Antibody Fv variants against a Bdellovibrionota S4 domain protein

The target was an RNA-binding S4 domain-containing protein from Bdellovibrionota, or possibly one domain of it.

Target sequence: MQDFIPPKPPKSFRIVLELNRSEKRLDAVLLAAIKAQSEDLNLREITRTQYKELFKDGKILIKGQRATPSSSVAKGVTYVDILGFKNK

The site spanned a strand (V16 to E18), the loop after it (L19 to E23), an alanine-rich helix face (A28 to A36) and a separate stretch from K75 to V77. The binder was an antibody Fv. Its residues are marked VH or VL and numbered sequentially along each chain, and unmarked residues belong to the target. All structures and binding effects were predicted by computation, and none was measured.

Starting design: VH: QVQLVQSGAEVKKPGSSVKVSCKASGGNFLLNLFSWVRQAPGQGLEYLGEVFVALESTNYNKKFKGRVTITADKSTSTAYMELSSLRSEDTAVYYCARSDGLVKLDGPQSQYWGQGTMVTVSS VL: DVVMTQSPLSLPVTLGQPASISCRSSQSLLNSDGNNYLNWFQQRPGQSPRRLIYKASNRSSGVPDRFSGSGSGTDFTLKISRVEAEDVGVYYCMQDLADPYTFGQGTKLEIK

Folding the sequences together gives this model.
């Protein structure tokens, strides 16, 4: 059971995805999830430019590894960690 | 309040098509999963398929491959199920259901059902 | 297709007494994410289905705590701790792990 929940990086915001099917585009799935959550309202208001920079700067992690916009996302629960976002 | 209102009962001839609508109010339509389930008279439940609105990602029961099309119209907050090449055994009540489909919530997940749409296929 | 088998198919109960419904799947419903993809639905006479339980043991929003789900792998149970008049109806288990998603045949709960 604990093997299914990766350690959360310091100073990160964790989004827990729950998909009924695998999806081909992490960026599409994750953006929808960012807009759906209400825990961090600054993150919810992220612009497209800021969002692309998170990927570019390696600030979006799955199981501690850098994810890309075209990463696939499996059916079921996936933990996505977003590092150090500040809304300017 | 969250509500799902389906289109009215239909009587159809074999070989024709039917398109059932499911209008959603309340909640966030884009973030929902819309599923379709049918129930023939006196029978159990049968899954048809689903659509996740934000991604337009669909899943269909292979039993109905090629005959079922499930869509969503964001501008009217309405999900649709179209069943083509109707047969008498397609006579059933068709239900839509709306559920959380993207993000694991801290609290319990919700699911809401439409009132059902009777589709009768007869000559 | 994954076959879902319910027992009993007919369940007469006395008001205020517990009720228990069994569901078995022809293959494991345990996903790689550690969850069992098994749901329980209630359909009252003349009404639409209503989801009671998802992922084997989680109550959907608005479902009274007298309903509980348990089990793992291929064997699952829905329990009603004290049956009320409004609980009359047909109960279905359903798996949403493997395509196509499939339902059990239903258990009709009646008041004696």
């Amino acid at each position: 059971m604990q093997d299914f929940i990766p350690p959360k990086p310091p100073k990160s915001f964790r989004i827990v995805l729950e998909l009924n099917r695998s999806e081909k585009r992490l960026d599409a799935v994750l953006l929808a999830a960012i807009k759906a959550q209400s825990e961090d309202l600054n993150l919810r208001e992220i612009t497209r430019t800021q969002y692309k920079e998170l990927f570019k700067d390696g600030k979006i992690l799955i199981k501690g590894q850098r994810a890309t916009p075209s990463s696939s996302v499996a059916k079921g629960v996936t933990y996505v960690d977003i590092l150090g976002f500040k809304n300017k | 309040q969250v509500q799902l209102v389906q289109s009215g009962a239909e009587v159809k001839k074999p070989g024709s098509s039917v398109k059932v609508s499911c209008k959603a109010s309340g909640g966030n339509f884009l973030l929902n999963l819309f599923s379709w389930v049918r129930q023939a008279p006196g029978q159990g439940l049968e899954y048809l398929g689903e659509v996740f609105v934000a991604l337009e990602s669909t899943n269909y029961n292979k039993k109905f491959k090629g005959r079922v099309t499930i869509t969503a119209d964001k501008s009217t907050s309405t999900a649709y199920m179209e069943l083509s090449s109707l047969r008498s055994e397609d006579t059933a009540v068709y239900y839509c259901a709306r559920s959380d489909g993207l993000v694991k919530l801290d609290g319990p997940q919700s699911q809401y059902w439409g009132q059902g749409t009777m589709v009768t296929v007869s000559s | 297709d994954v076959v879902m088998t319910q027992s009993p198919l007919s369940l007469p109960v006395t008001l205020g007494q517990p009720a228990s419904i069994s569901c078995r799947s022809s293959q494991s419903l345990l996903n790689s994410d550690g969850n069992n993809y098994l749901n329980w639905f209630q359909q009252r006479p003349g009404q639409s289905p209503r989801r009671l339980i998802y992922k084997a043991s989680n109550r959907s929003s608005g479902v009274p705590d007298r309903f509980s789900g348990s089990g793992s792998g291929t064997d699952f149970t829905l329990k009603i701790s004290r049956v009320e008049a409004e609980d009359v109806g047909v109960y279905y288990c359903m798996q949403d792990l493997a395509d196509p998603y499939t339902f059990g045949q239903g258990t009709k709960l009646e008041i004696k």

In the starting model, CDR-H3 paired its backbone with the target strand and lay against the helix, CDR-H2 reached R21 and E23, and VL met E18, N20, K75 and V77. Each mutant was made from the best design at the time, called the parent, and compared with it.

The edit D to G at VL position 33, in CDR-L1, was predicted to destabilize the complex. The aspartate had rested against target V77 and hydrogen-bonded to its backbone. Glycine has no side chain to do either and makes a loop more flexible. Both may have mattered, but the mutant could not be placed reliably on the target.

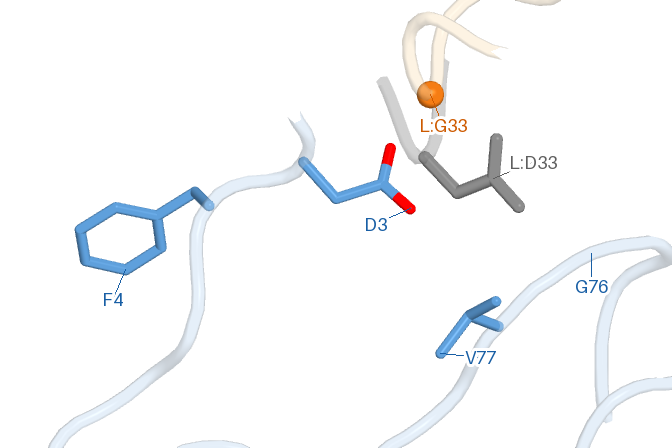
D to G at VL position 33, with the old side chain gray, the new residue orange, and target D3, F4, G76 and V77 blue. Dashes in these pictures mark polar contacts in a single prediction; the discussion ignores those that don't recur across predictions.

With L to Y at VH position 55, in CDR-H2, the mutant came out behind in the prediction. The leucine had fitted against target E23, A28 and V29, where the loop meets the helix. A longer, rigid ring with a polar tip may suit that corner poorly, though there was no dependable model to show it.

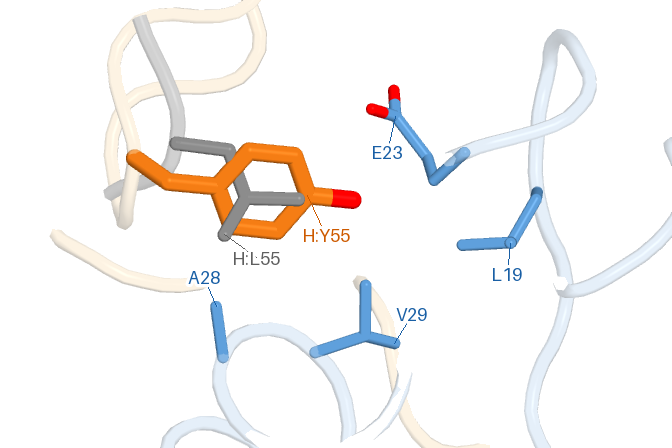
L to Y at VH position 55, with target L19, E23, A28 and V29.

Changing S to T at VH position 57, also in CDR-H2, left the prediction about level, and the parent was kept. Both hydroxyls hydrogen-bonded to target E23. Threonine, with its extra methyl group, also leaned on that residue, but the added contact apparently counted for little.

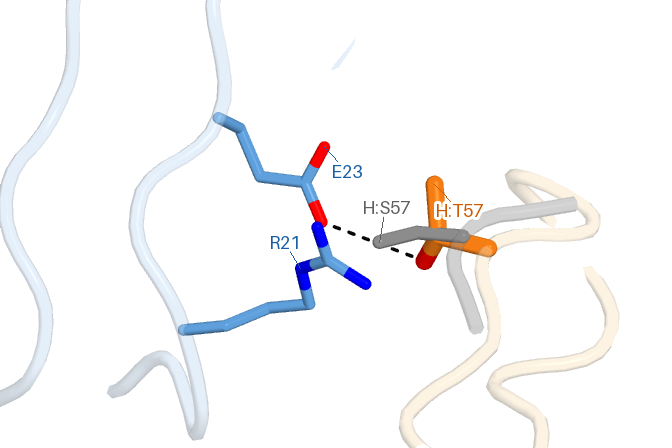
S to T at VH position 57, with target R21 and E23.

The mutant with K to N at VL position 55, in CDR-L2, fell behind in the prediction. The lysine had formed a salt bridge with E18 on the target strand. Asparagine is shorter and neutral, so loss of the charge pair was the likely cause, although the mutant's bound structure remained uncertain.

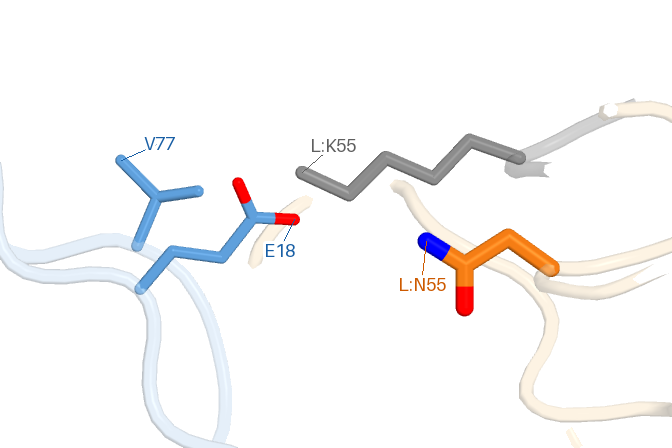
K to N at VL position 55, with target E18 and V77.

In CDR-H3, V to I at VH position 103 was predicted to stabilize the complex, and this mutant became the parent. Valine had touched target A33, whereas isoleucine, one carbon larger, reached both A33 and Q37. Elsewhere, VH F52 met L19, VH K104 met E18 and VL N31 hydrogen-bonded to the K75 backbone, while VL D33 stopped resting on V77. The benefit could have come from fuller packing at the helix end or from these wider adjustments.

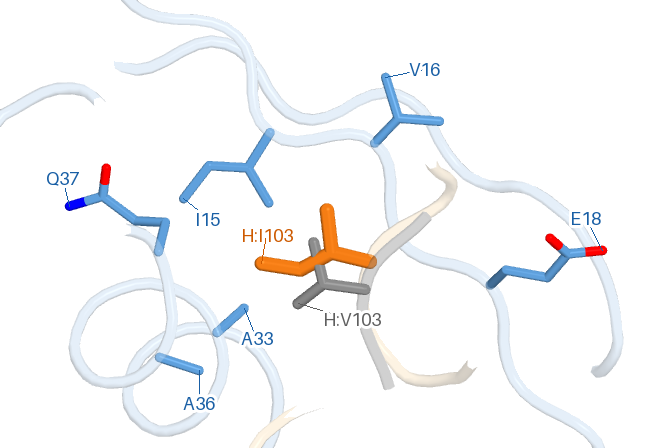
V to I at VH position 103, with target V16, E18, A33, A36 and Q37.

The edit N to D at VH position 59, in CDR-H2, came out far behind in the prediction. The parent's asparagine only grazed target R21, and aspartate settled against it more fully, but without a salt bridge. VH L55 gained contact with A28, while VH I103 lost Q37 and VH K104 lost its packing on V16 and E18. An acid beside an arginine looks attractive, so the local contact did not explain the penalty; the loosening of CDR-H3 may have contributed.

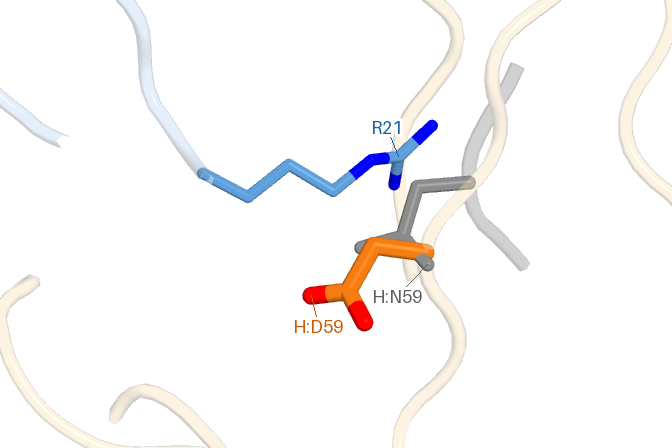
N to D at VH position 59, with target R21.

Changing N to H at VL position 31, in CDR-L1, was predicted to destabilize the complex severely. The asparagine had hydrogen-bonded to the backbone of target K75. Histidine can form such bonds too, but its ring is bulkier and holds its polar atoms differently. Poor fit was only a possibility, since the modelled arrangement was unreliable.

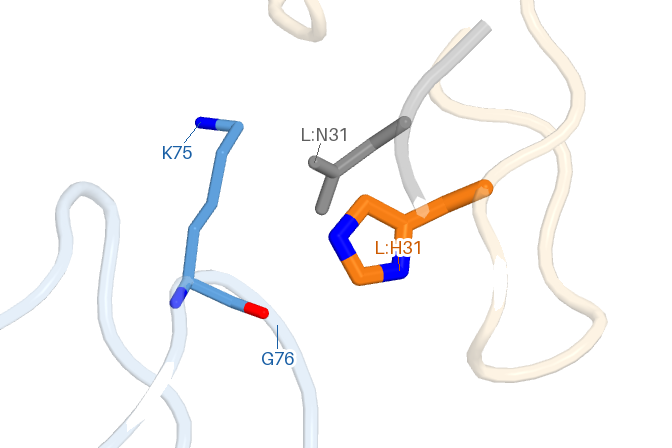
N to H at VL position 31, with target K75 and G76.

With Y to V at VL position 37, in CDR-L1, the mutant landed far behind in the prediction. The tyrosine had lain against target K75. An aromatic ring offers a broad surface to a lysine's long side chain, which a short, branched valine probably could not match. No trustworthy structure of the mutant emerged.

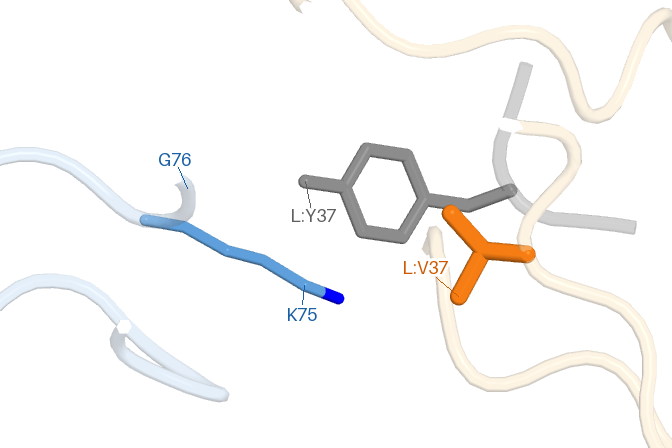
Y to V at VL position 37, with target K75 and G76.

In CDR-L3, L to W at VL position 97 was predicted to destabilize the complex greatly. Leucine had packed against target K75, which the larger tryptophan hardly brushed. The backbone hydrogen bond between VH L102 and E18 disappeared, as did the contacts of VH F52 with L19 and VH I103 with Q37, although VH L55 gained A28. These distant changes suggested that the bulky ring shifted how the whole Fv sat.

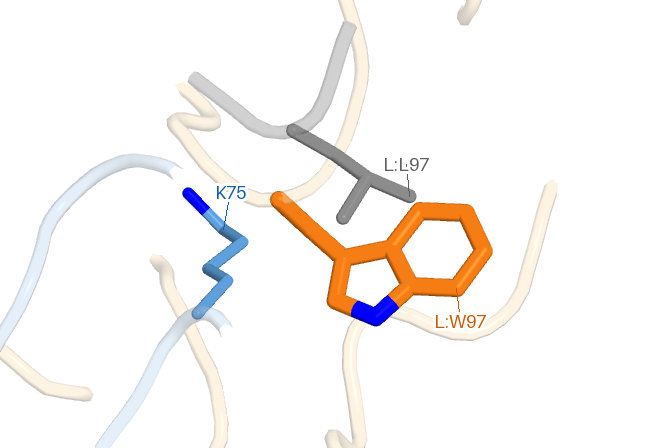
L to W at VL position 97, with target K75.

The mutant with S to R at VH position 57 came out ahead in the prediction and was carried forward. Serine had offered only a hydrogen bond to target E23. Arginine formed a salt bridge there, hydrogen-bonded to N20 and lay along R21. That brought like charges together, but VH E50 now packed and paired with R21, plausibly offsetting the repulsion. VH Y47 also gained a hydrogen bond to R21, while VH F52 lost its packing on L19 and VL Y101 its bond to the N20 backbone.

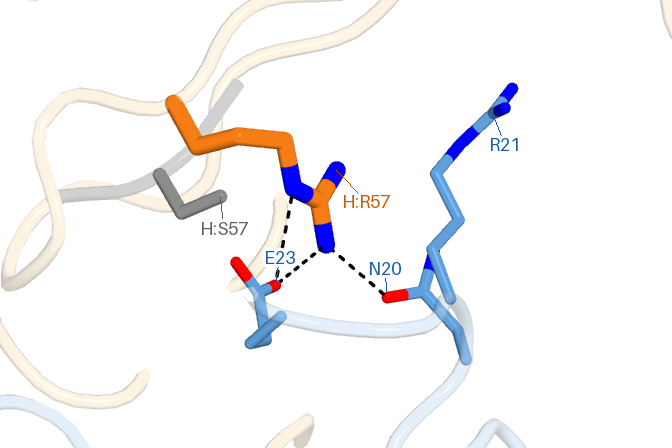
S to R at VH position 57, with target N20, R21 and E23.

The edit E to G at VH position 56, in CDR-H2, was predicted to stabilize the complex and was kept. Neither residue held a lasting contact with the target, so the contacts did not explain the gain. Glycine may have eased the turn of the loop, or removing a negative charge may have helped at a distance.

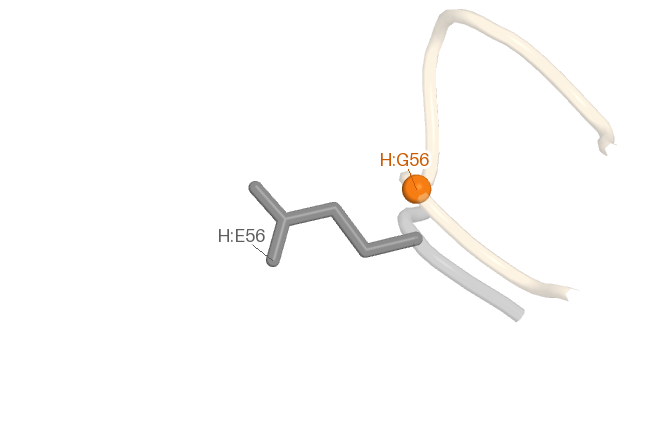
E to G at VH position 56, with no target residue near enough to be drawn.

Changing F to L at VH position 52, in CDR-H2, put the mutant ahead in the prediction and made it the parent. Phenylalanine had only skimmed target L19 and E23, and leucine skimmed E23 alone. Meanwhile VH I103 lost contact with A36 and Q37. No new contact accounted for the result, though a smaller hydrophobic residue may have left its neighbours more room.

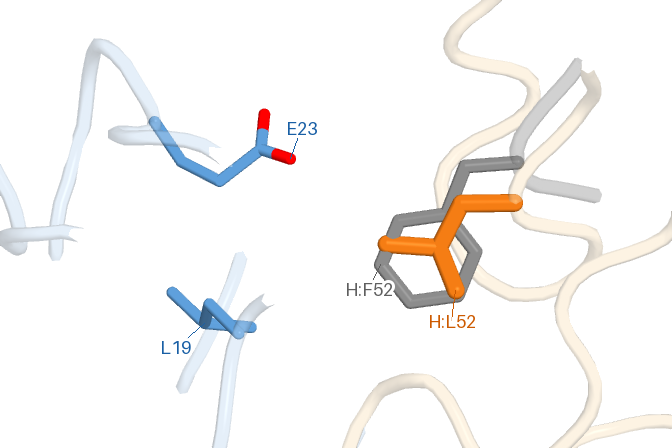
F to L at VH position 52, with target L19 and E23.

At the base of CDR-H2, E to L at VH position 50 was predicted to destabilize the complex. Glutamate had hydrogen-bonded to target N20 and held R21 through packing and a salt bridge, whereas leucine merely rested on N20. VH R57 also lost its bond to N20, VH N59 its packing on R21, and VL D99 its salt bridge with R21. New hydrogen bonds from VH T58, VL N31 and VL D33 did not make up the difference. The acid therefore seemed to organize a polar network around the target loop.

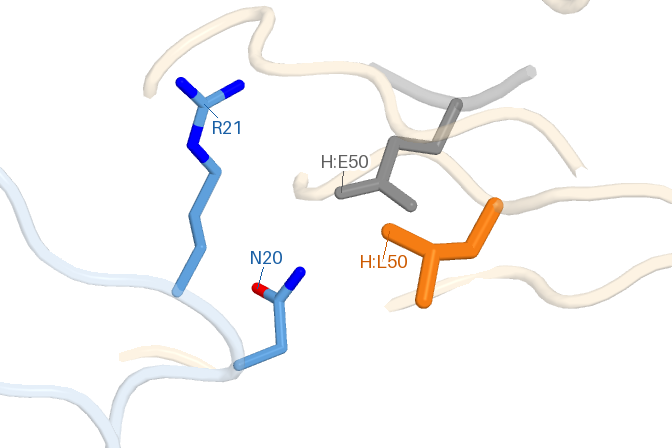
E to L at VH position 50, with target N20 and R21.

With S to Y at VL position 32, in CDR-L1, predicted stability was essentially unchanged, and the edit was not kept. Serine had no persistent partner on the target. Tyrosine touched A74 and hydrogen-bonded to the K75 backbone, and VH L55 picked up A28. The cost of fixing a large side chain in place may have cancelled what these contacts offered.

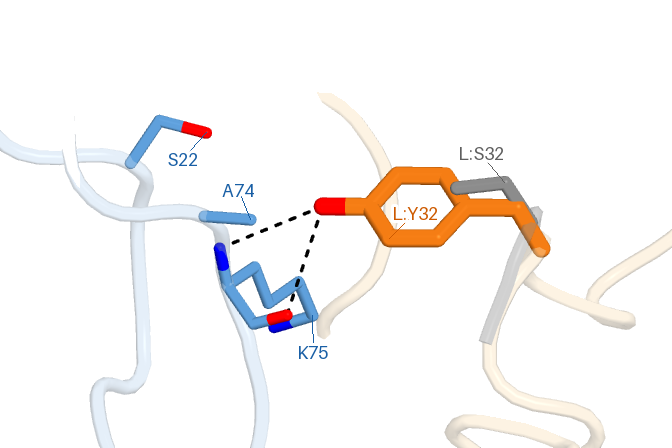
S to Y at VL position 32, with target S22, A74 and K75.

The edit I to V at VH position 103, which restored the starting residue, came out about even in the prediction, so isoleucine stayed. It had packed against target A33, while valine made only glancing contact with V16, L17, E18 and A33, and VH K104 lost its packing on E18. Isoleucine's earlier advantage thus appeared to depend on its surroundings, perhaps because it no longer packed against Q37 in this parent.

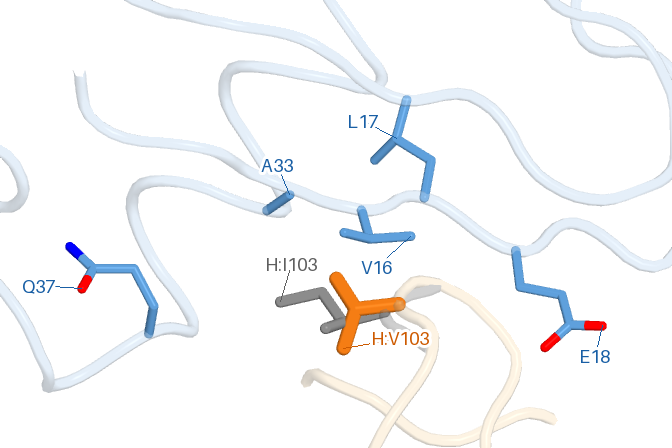
I to V at VH position 103, with target V16, L17, E18, A33 and Q37.

Changing R to A at VH position 57 was predicted to destabilize the complex. Alanine scarcely reached target E23 and gave up arginine's salt bridge, its bond to N20 and its packing on R21. VH E50 and VL Y101 also stopped packing on R21. Hydrogen bonds returned from VL N31 to the K75 backbone and from VL Y101 to the N20 backbone, but apparently could not replace the long, charged side chain.

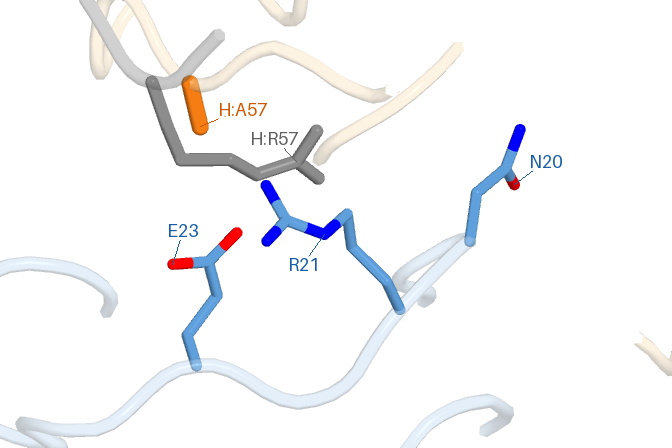
R to A at VH position 57, with target N20, R21 and E23.

The mutant with R to W at VH position 57 came out behind in the prediction. Tryptophan spread across target L19, R21, E23 and V29 but made none of arginine's polar bonds. VH E50 lost its packing and salt bridge with R21, and VH L55 traded E23 for A32, while VH I103 regained Q37 and VL N31 its bond to K75. Together with the serine, threonine and alanine variants, this suggested that the position rewarded charge and polar reach more than bulk.

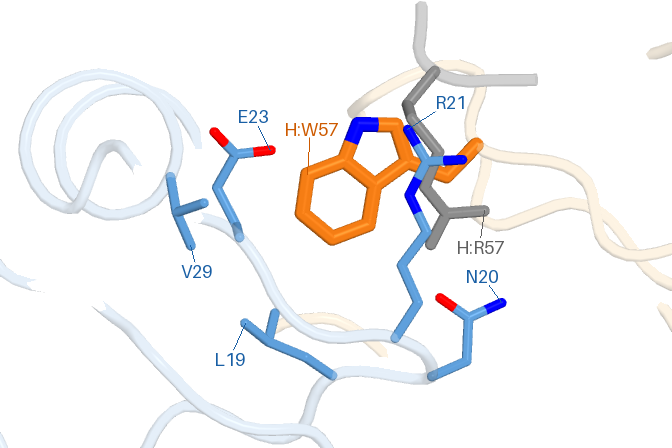
R to W at VH position 57, with target L19, N20, R21, E23 and V29.

The best design carried four edits, all in VH: F to L at position 52, E to G at position 56, S to R at position 57 and V to I at position 103. It came out far ahead of the start in the prediction, and its interface was modelled with confidence.

Final design: VH: QVQLVQSGAEVKKPGSSVKVSCKASGGNFLLNLFSWVRQAPGQGLEYLGEVLVALGRTNYNKKFKGRVTITADKSTSTAYMELSSLRSEDTAVYYCARSDGLIKLDGPQSQYWGQGTMVTVSS VL: DVVMTQSPLSLPVTLGQPASISCRSSQSLLNSDGNNYLNWFQQRPGQSPRRLIYKASNRSSGVPDRFSGSGSGTDFTLKISRVEAEDVGVYYCMQDLADPYTFGQGTKLEIK

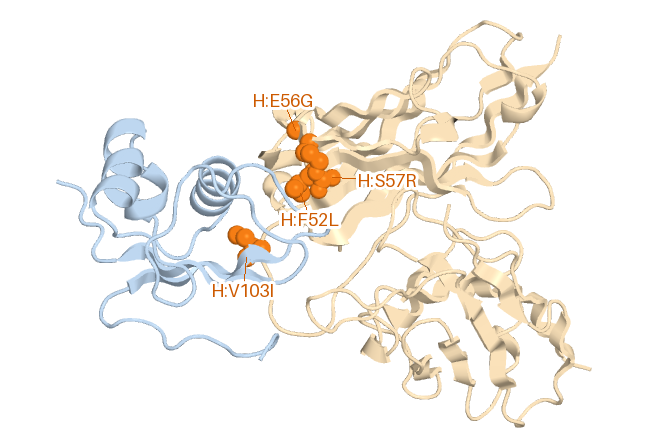
The final complex, with the target pale blue, the binder pale orange and the side chains that differ from the start as orange spheres.

Against the target loop, the predictions favored complementary charges: an acid at VH 50 for R21 and an arginine at VH 57 for E23, both also bonding to N20, with VL D99 and VL Y101 helping to hold R21. Nearby they favored leucine over the aromatic residues compared at VH 52 and VH 55, and glycine over glutamate at VH 56. Along the strand and helix, the modelled interface rested on backbone pairing by VH L102 and VH K104, a branched hydrophobic residue at VH 103, and a lysine at VL 55 for E18. Around K75 and V77, the favored residues were VL N31, VL D33, VL Y37 and VL L97.

The largest predicted penalties came from enlarging or shrinking the VL side chains that met K75 and from placing an acid at VH 59. The predictions also argued against giving up salt bridges, even for broader packing, and added contacts alone were no assurance of a gain.